# Fitting a nanobody to TnpV

How can a binder cover exposed aromatic and aliphatic side chains while also satisfying the acids and backbone groups among them? That is the problem posed by this site on the TnpV protein from Negativicutes, where helices and loops form a chemically mixed surface. All structures and outcomes here are computed predictions, plausible but untested by experiment.

Target sequence: MNSKTNIDVETKYFGGMASIRRQYLKEVKPELWKELVESGEAAAYLERFEEEYSEKFSRMENRMLEKEGILGHPAPGMDWYTWMTRCTQIHEQVREILSAEIQS

Starting nanobody: QVQLQESGGGLVQAGGSLRLSCAASGNTSSINGMGWYRQAPGKEREFVAGIAGGTTSYADSVKGRFTISRDNAKNTVYLQMNSLKPEDTAVYYCAAFRTIGARLYWGQGTQVTVSS

The predicted pose of the binder on its target:
Amino acid sequence: MNSKTNIDVETKYFGGMASIRRQYLKEVKPELWKELVESGEAAAYLERFEEEYSEKFSRMENRMLEKEGILGHPAPGMDWYTWMTRCTQIHEQVREILSAEIQS
Amino acid sequence: QVQLQESGGGLVQAGGSLRLSCAASGNTSSINGMGWYRQAPGKEREFVAGIAGGTTSYADSVKGRFTISRDNAKNTVYLQMNSLKPEDTAVYYCAAFRTIGARLYWGQGTQVTVSS
């Protein structure tokens, strides 16, 4: 046996988006998950998934912050606390949108 | 990770001045804003001043006495504190804020003591 058999794609951490996707596949699409594991493609799939969704997260967050005029600085007349709170709210909104997408 | 190092604290007489500095190091390209908070004994940490882009913000209690500035090339923020009062006595914390990800980083703090 070689070192490839030591990778445990069931438990290895590939990232937060990948973790959500893996759990969804195991619970909702177990035949696809089994195929990925048996073909040896599960790790590569999860790594690519995490990379692609991390990029999507950043793009969506950037657009939403820019649309409100708070990317990188407060909007005119906006106090510091309100600015930081709104940035946090937008971050959580993006998380909710993408988590739902990943689980479908 | 981002590390923040404050300097410039100390003991000063009421009516005097101090200048605090905070240098950021590490992954600093993602930092959008920098600022100062303070915490007096037995009180909650409170906002003092912040700077992001060309926008500055001040707590009402320090307006007209404190001035925040930033040297982006050095990733350093400064707080010029004039007309100091005993009620300005606190540990002053540097903070850095990244809008994408809504992440806030803290320094270790520097003591400012204003004697009457």

Numbering is sequential along each chain and follows no antibody scheme. All substitutions are in the binder.

## T55R, S57D and I100P

Problem: What is the predicted verdict on T55R, S57D and I100P together?

Solution: Very unfavourable; predicted binding falls sharply. In the starting design, CDR2 residues T55 and S57 rest on target P74 and W80 respectively, while I100 in CDR3 meets target E61 and L71. The mutant has no reliable placement. Proline may distort CDR3, but its effect cannot be separated from those of the two new charges.

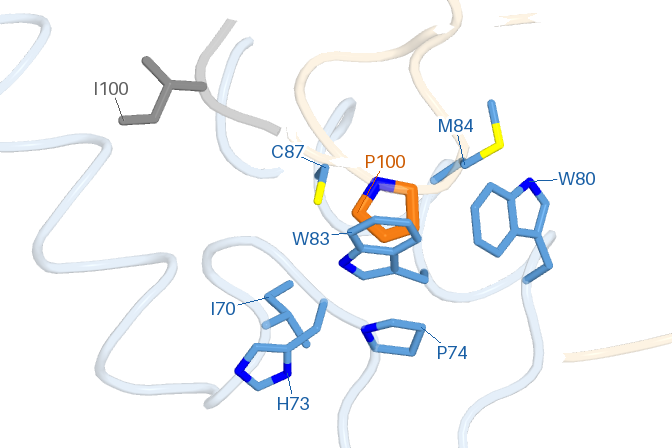
I100P overlaid on the earlier pose, with the old side chain gray, the new one orange and target residues, including W83 and C87, blue. Dashes in these pictures mark polar contacts in a single prediction; the discussion ignores those that don't recur across predictions.

## S57I and F97Y

Problem: What is the expected outcome of S57I with F97Y?

Solution: Binding is expected to be greatly diminished. Binder S57 lies against target W80, and F97 in CDR3 sits on the nonpolar target patch of W83, M84 and C87. With no dependable pose for the mutant, either branching at 57 or a poorly accommodated hydroxyl at 97 could be responsible.

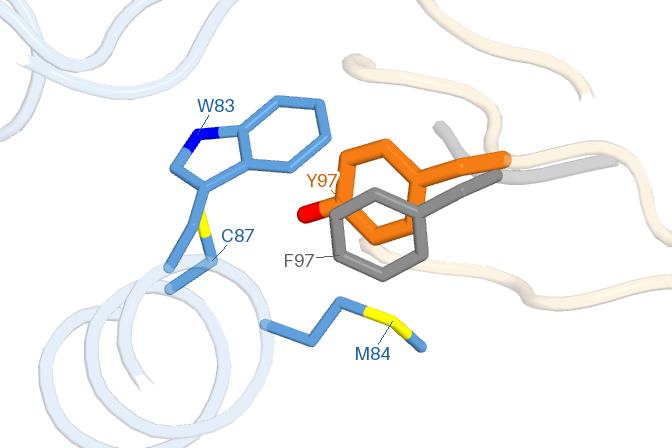
F97Y on the earlier pose, beside target W83, M84 and C87.

## N32H and A52W

Problem: After N32H and A52W, how well is the nanobody predicted to bind?

Solution: Far less well, in the model. N32 in CDR1 touches target G72, and A52 in CDR2 nestles among target H73, W80 and W83. Both substitutions add rings where space may be short, and no convincing complex emerges.

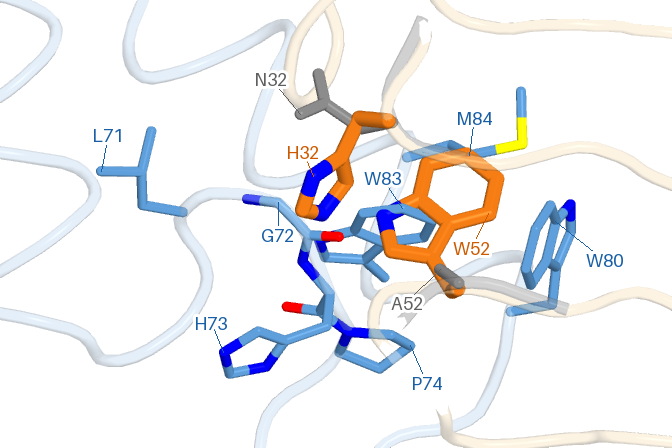
A52W and N32H on the earlier pose, near target G72, H73, W80 and W83.

## A52W

Problem: With A52W alone, does the modelled hold on the target change?

Solution: Yes, the binder is predicted to lose much of its hold. Its position becomes uncertain even without N32H. Alanine's methyl group fits beside target W80 and W83, where a bulky indole probably cannot.

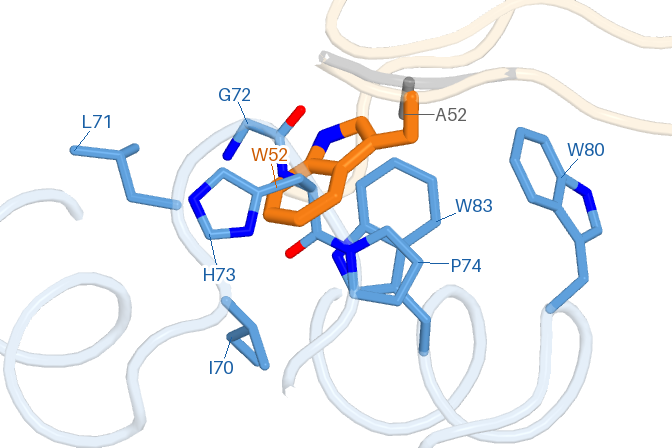
A52W on the earlier pose, among target H73, W80 and W83.

## T99Y, I100K and A102L

Problem: Do the predictions justify making the T99Y, I100K and A102L mutant for tighter binding?

Solution: No, it is predicted to bind far worse. Binder T99 hydrogen-bonds to the target's G72 backbone and leans on W83 and C87. Binder I100 meets target E61 and L71, and binder A102 meets target C87 and T88. The mutant cannot be placed reliably; crowding along CDR3 is plausible, but no single substitution can be blamed.

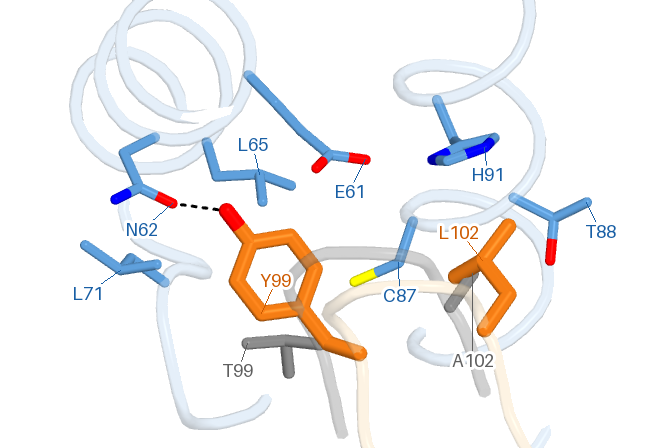
T99Y and A102L with target L71, C87, T88 and H91.

## A52R

Problem: Is the A52R mutant expected to lose affinity?

Solution: Yes, predicted affinity drops steeply, and no clear binding mode remains. Arginine is more flexible than tryptophan, yet it too fails beside target H73, W80 and W83. The two results suggest that position 52 needs a small side chain.

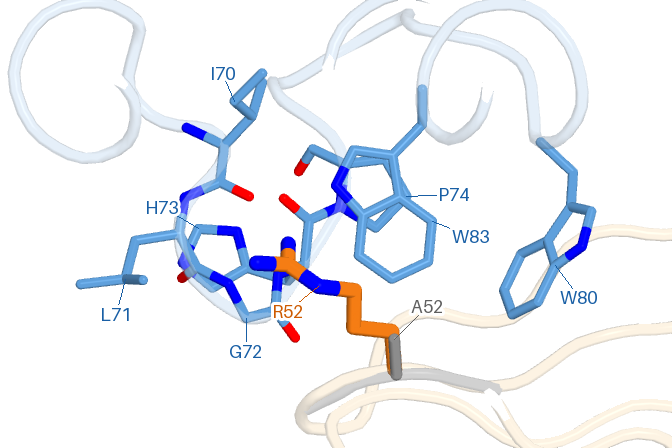
A52R on the earlier pose, facing target H73, W80 and W83.

## N32D and I51T

Problem: What verdict does the model give N32D with I51T?

Solution: Favourable; predicted binding rises, and this mutant replaces the starting design as the current lead. Binder D32 touches target G72 as asparagine does, and CDR2 position 51 only grazes target W80 with either side chain. Binder A52 loses its contact with target H73. These contacts do not explain the gain.

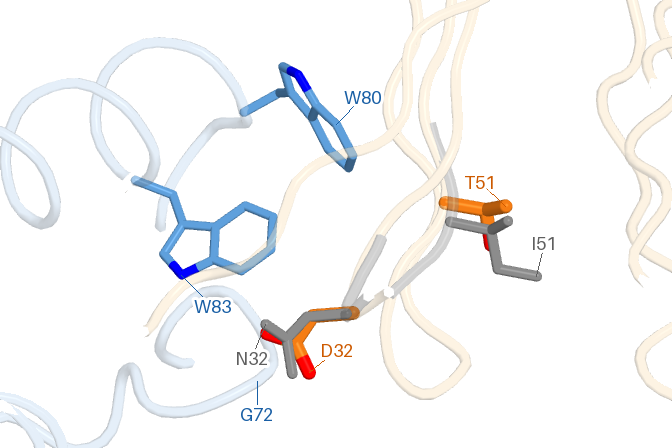
N32D and I51T with target G72, W80 and W83.

## T99F

Problem: What binding outcome is expected from T99F?

Solution: Much weaker binding is predicted. In the current lead, threonine hydrogen-bonds to the target's G72 backbone while fitting against W83 and C87. Phenylalanine removes the hydroxyl and adds a large ring, either of which could explain why the mutant finds no settled pose.

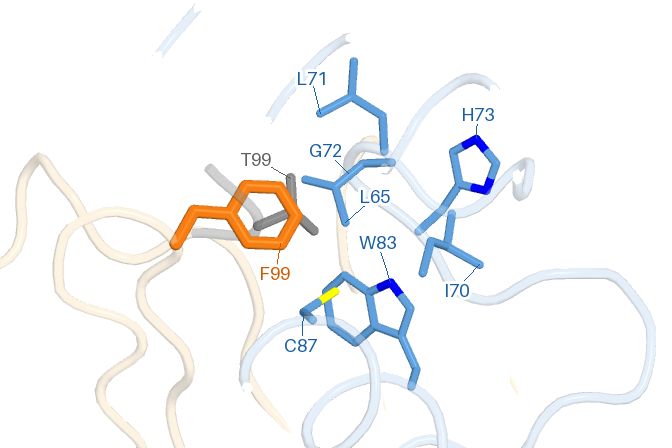
T99F near target G72, W83 and C87.

## S57V, T99M and I100L

Problem: How well should the nanobody bind after S57V, T99M and I100L?

Solution: Far less well than the current lead, by prediction. In that lead, S57 skims target W80, T99 bonds to target G72, and I100 rests on target N62 and L71. The mutant's contacts are uncertain. Position 99 again trades its hydroxyl for bulk, a plausible cause, though the other substitutions may contribute.

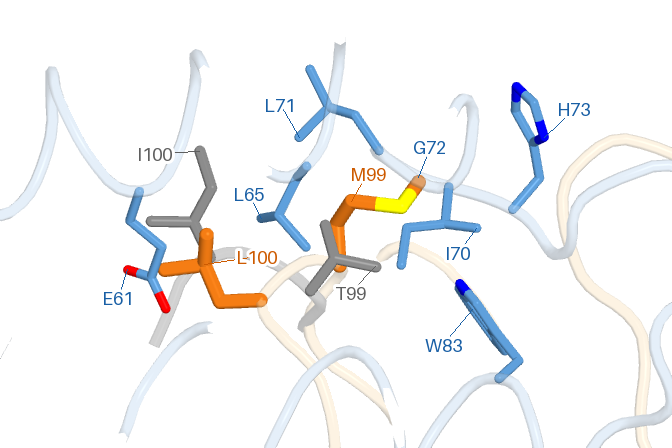
T99M and I100L on the earlier pose, with target E61, L71, G72 and W83.

## I100Y

Problem: Does swapping in I100Y alter the predicted grip on the target?

Solution: Yes, the modelled grip weakens. Isoleucine contacts target N62 and L71, whereas tyrosine lies against target E61 instead. The rigid ring seems unable to follow this surface, and the hydrophobic contact with L71 is lost.

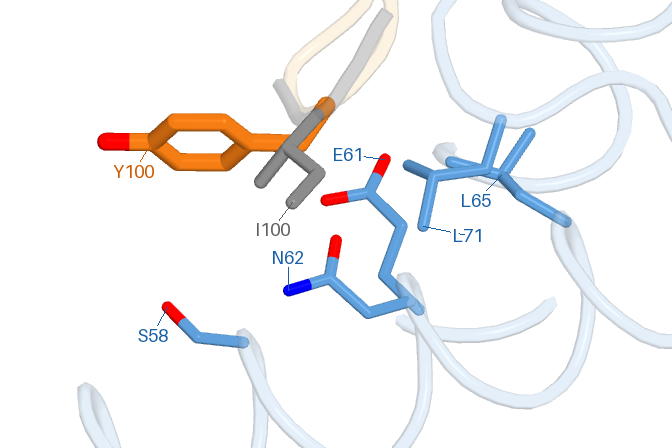
I100Y beside target E61, N62 and L71.

## I100M

Problem: Is I100M worth synthesizing, if predicted binding is the guide?

Solution: Yes, it is expected to bind more tightly, and it becomes the current lead. Methionine keeps the contacts with target N62 and L71 and adds S58, E61 and L65. Its flexible, unbranched chain probably follows the target helix better than isoleucine or tyrosine can. Binder D32 also gains a contact with target W83.

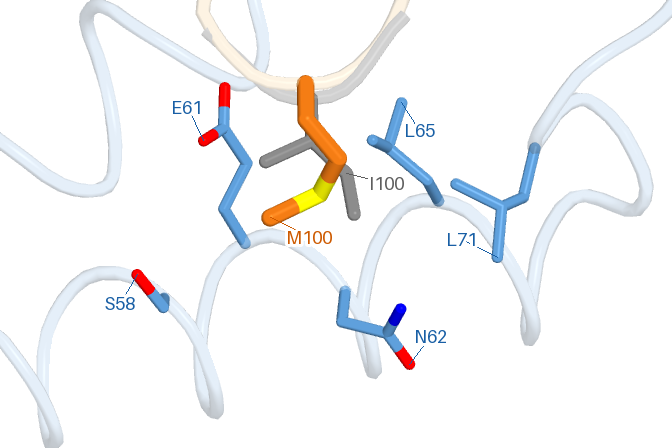
I100M with target S58, E61, N62, L65 and L71.

## F97Y, T99V and A102S

Problem: Does combining F97Y, T99V and A102S cost predicted affinity?

Solution: Yes, the computed loss is large. In the current lead, F97 touches target W80, W83, M84 and C87, T99 bonds to target G72, and A102 meets target T88. The mutant, which has no trustworthy pose, removes a hydroxyl at 99 and adds one at both 97 and 102. Misplaced polarity may be the cause, but no substitution is isolated.

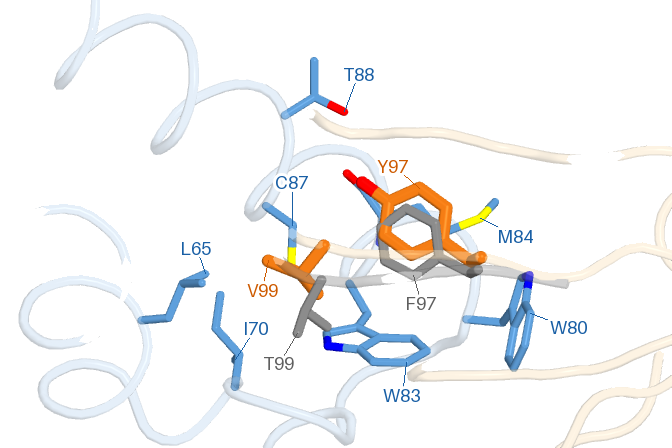
T99V and F97Y on the earlier pose, near target W80, W83, M84 and C87.

## T51I

Problem: What is the computed verdict on the reversion T51I?

Solution: Neutral; predicted binding is about level, and the current lead keeps T51. Either side chain merely brushes target W80. This suggests that N32D supplies the earlier gain from N32D with I51T, although the comparison now includes M100.

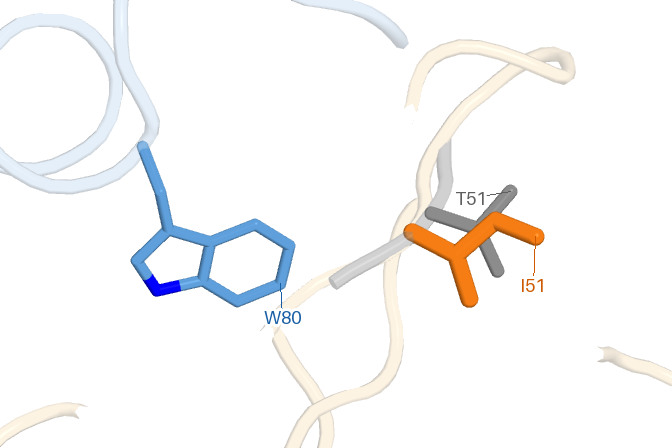
T51I with target W80.

## S57D, R98S and T99S

Problem: What outcome is expected from S57D, R98S and T99S?

Solution: Improved binding is predicted, and all three substitutions enter the current lead. Where serine hardly reaches target W80, binder D57 lies against target D79 and W80 and hydrogen-bonds to the W80 backbone. Binder S99 keeps the bond to the target's G72 backbone but sheds threonine's packing. CDR3 position 98 makes no lasting target contact before or after.

The new bond at 57 is an appealing explanation, but the credit cannot be divided. S57D also appears in the first mutant, so that loss may stem from its companions or its different background.

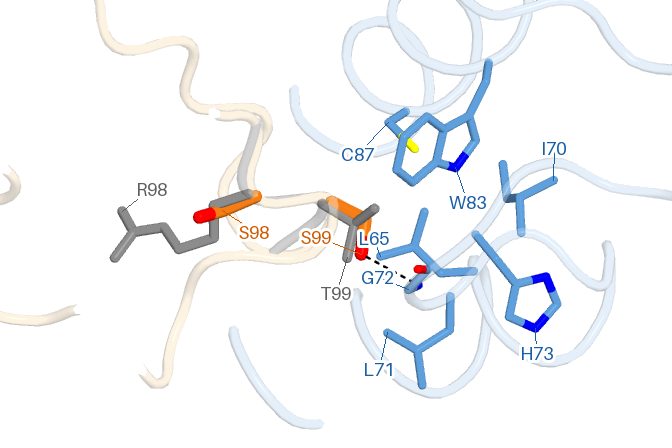
T99S and R98S near target G72, W83 and C87.

## F97W

Problem: After F97W, how well is the binder expected to bind?

Solution: Much less well, according to the model. Phenylalanine fits against target W83, M84 and C87, whereas the tryptophan mutant has no well-defined placement. The larger ring probably exceeds the available space, so aromatic character alone seems insufficient.

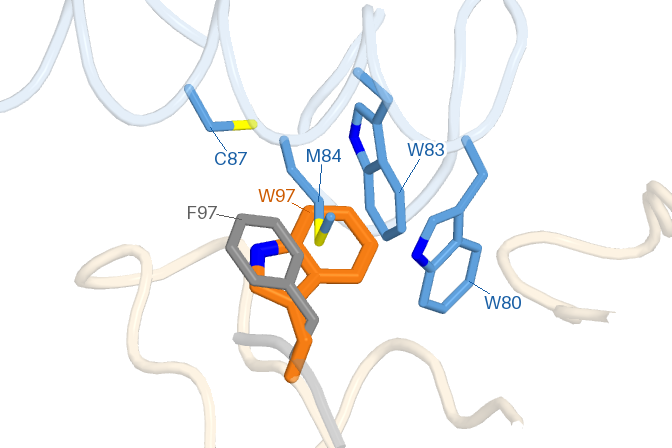
F97W on the earlier pose, against target W80, W83, M84 and C87.

## G101A

Problem: Does G101A change the predicted hold on the target?

Solution: Yes, much of the modelled hold is lost. The backbone of G101 in CDR3 hydrogen-bonds to target E61, and with alanine the complex becomes uncertain. The added methyl may clash, or it may disfavour a backbone shape that glycine adopts easily.

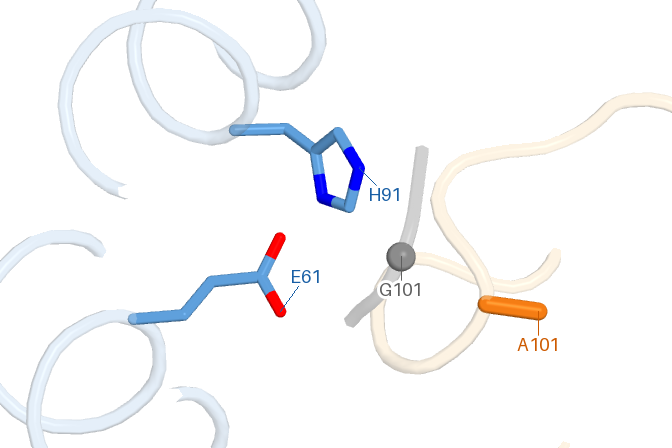
G101A with target E61 and H91.

## What TnpV wants from a binder

The best design carries N32D, I51T, S57D, R98S, T99S and I100M. It is predicted to bind far better than the starting nanobody, with a confidently modelled interface.

Final sequence: QVQLQESGGGLVQAGGSLRLSCAASGNTSSIDGMGWYRQAPGKEREFVAGTAGGTTDYADSVKGRFTISRDNAKNTVYLQMNSLKPEDTAVYYCAAFSSMGARLYWGQGTQVTVSS

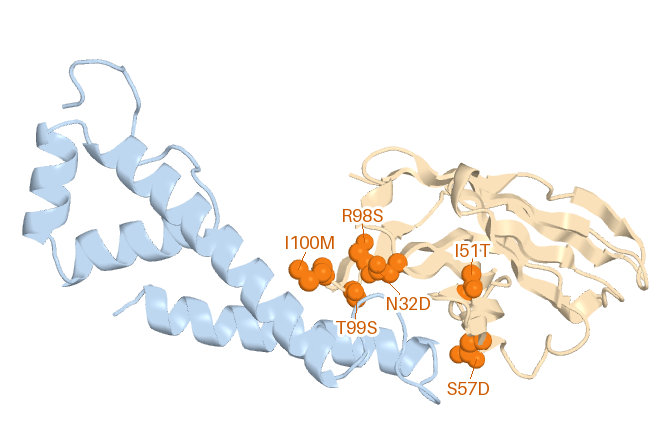
The whole final complex, with the target pale blue, the binder pale orange and side chains that differ from the start as orange spheres.

The predictions favour a close fit around target W80, W83, M84 and C87. On the binder, that means phenylalanine at 97 and a small residue at 52. Framework residues Y37 and F47, never varied here, give target W80 a hydrogen bond and a packing partner respectively.

Around this core, the predictions favour compact polar side chains on the binder: aspartate at 32, serine or threonine at 99 to bond to the target's G72 backbone, and aspartate at 57 to bond to its W80 backbone, though D57 and S99 are supported only in combination. Further along CDR3, they favour flexible methionine at 100 and glycine at 101, with A102 resting on target C87, T88 and H91.

The modelled results argue against large residues at 52, tryptophan at 97, bulky nonpolar residues at 99, tyrosine at 100 and even a methyl group at 101. Tyrosine at 97 is also suspect, although it appears only alongside other substitutions.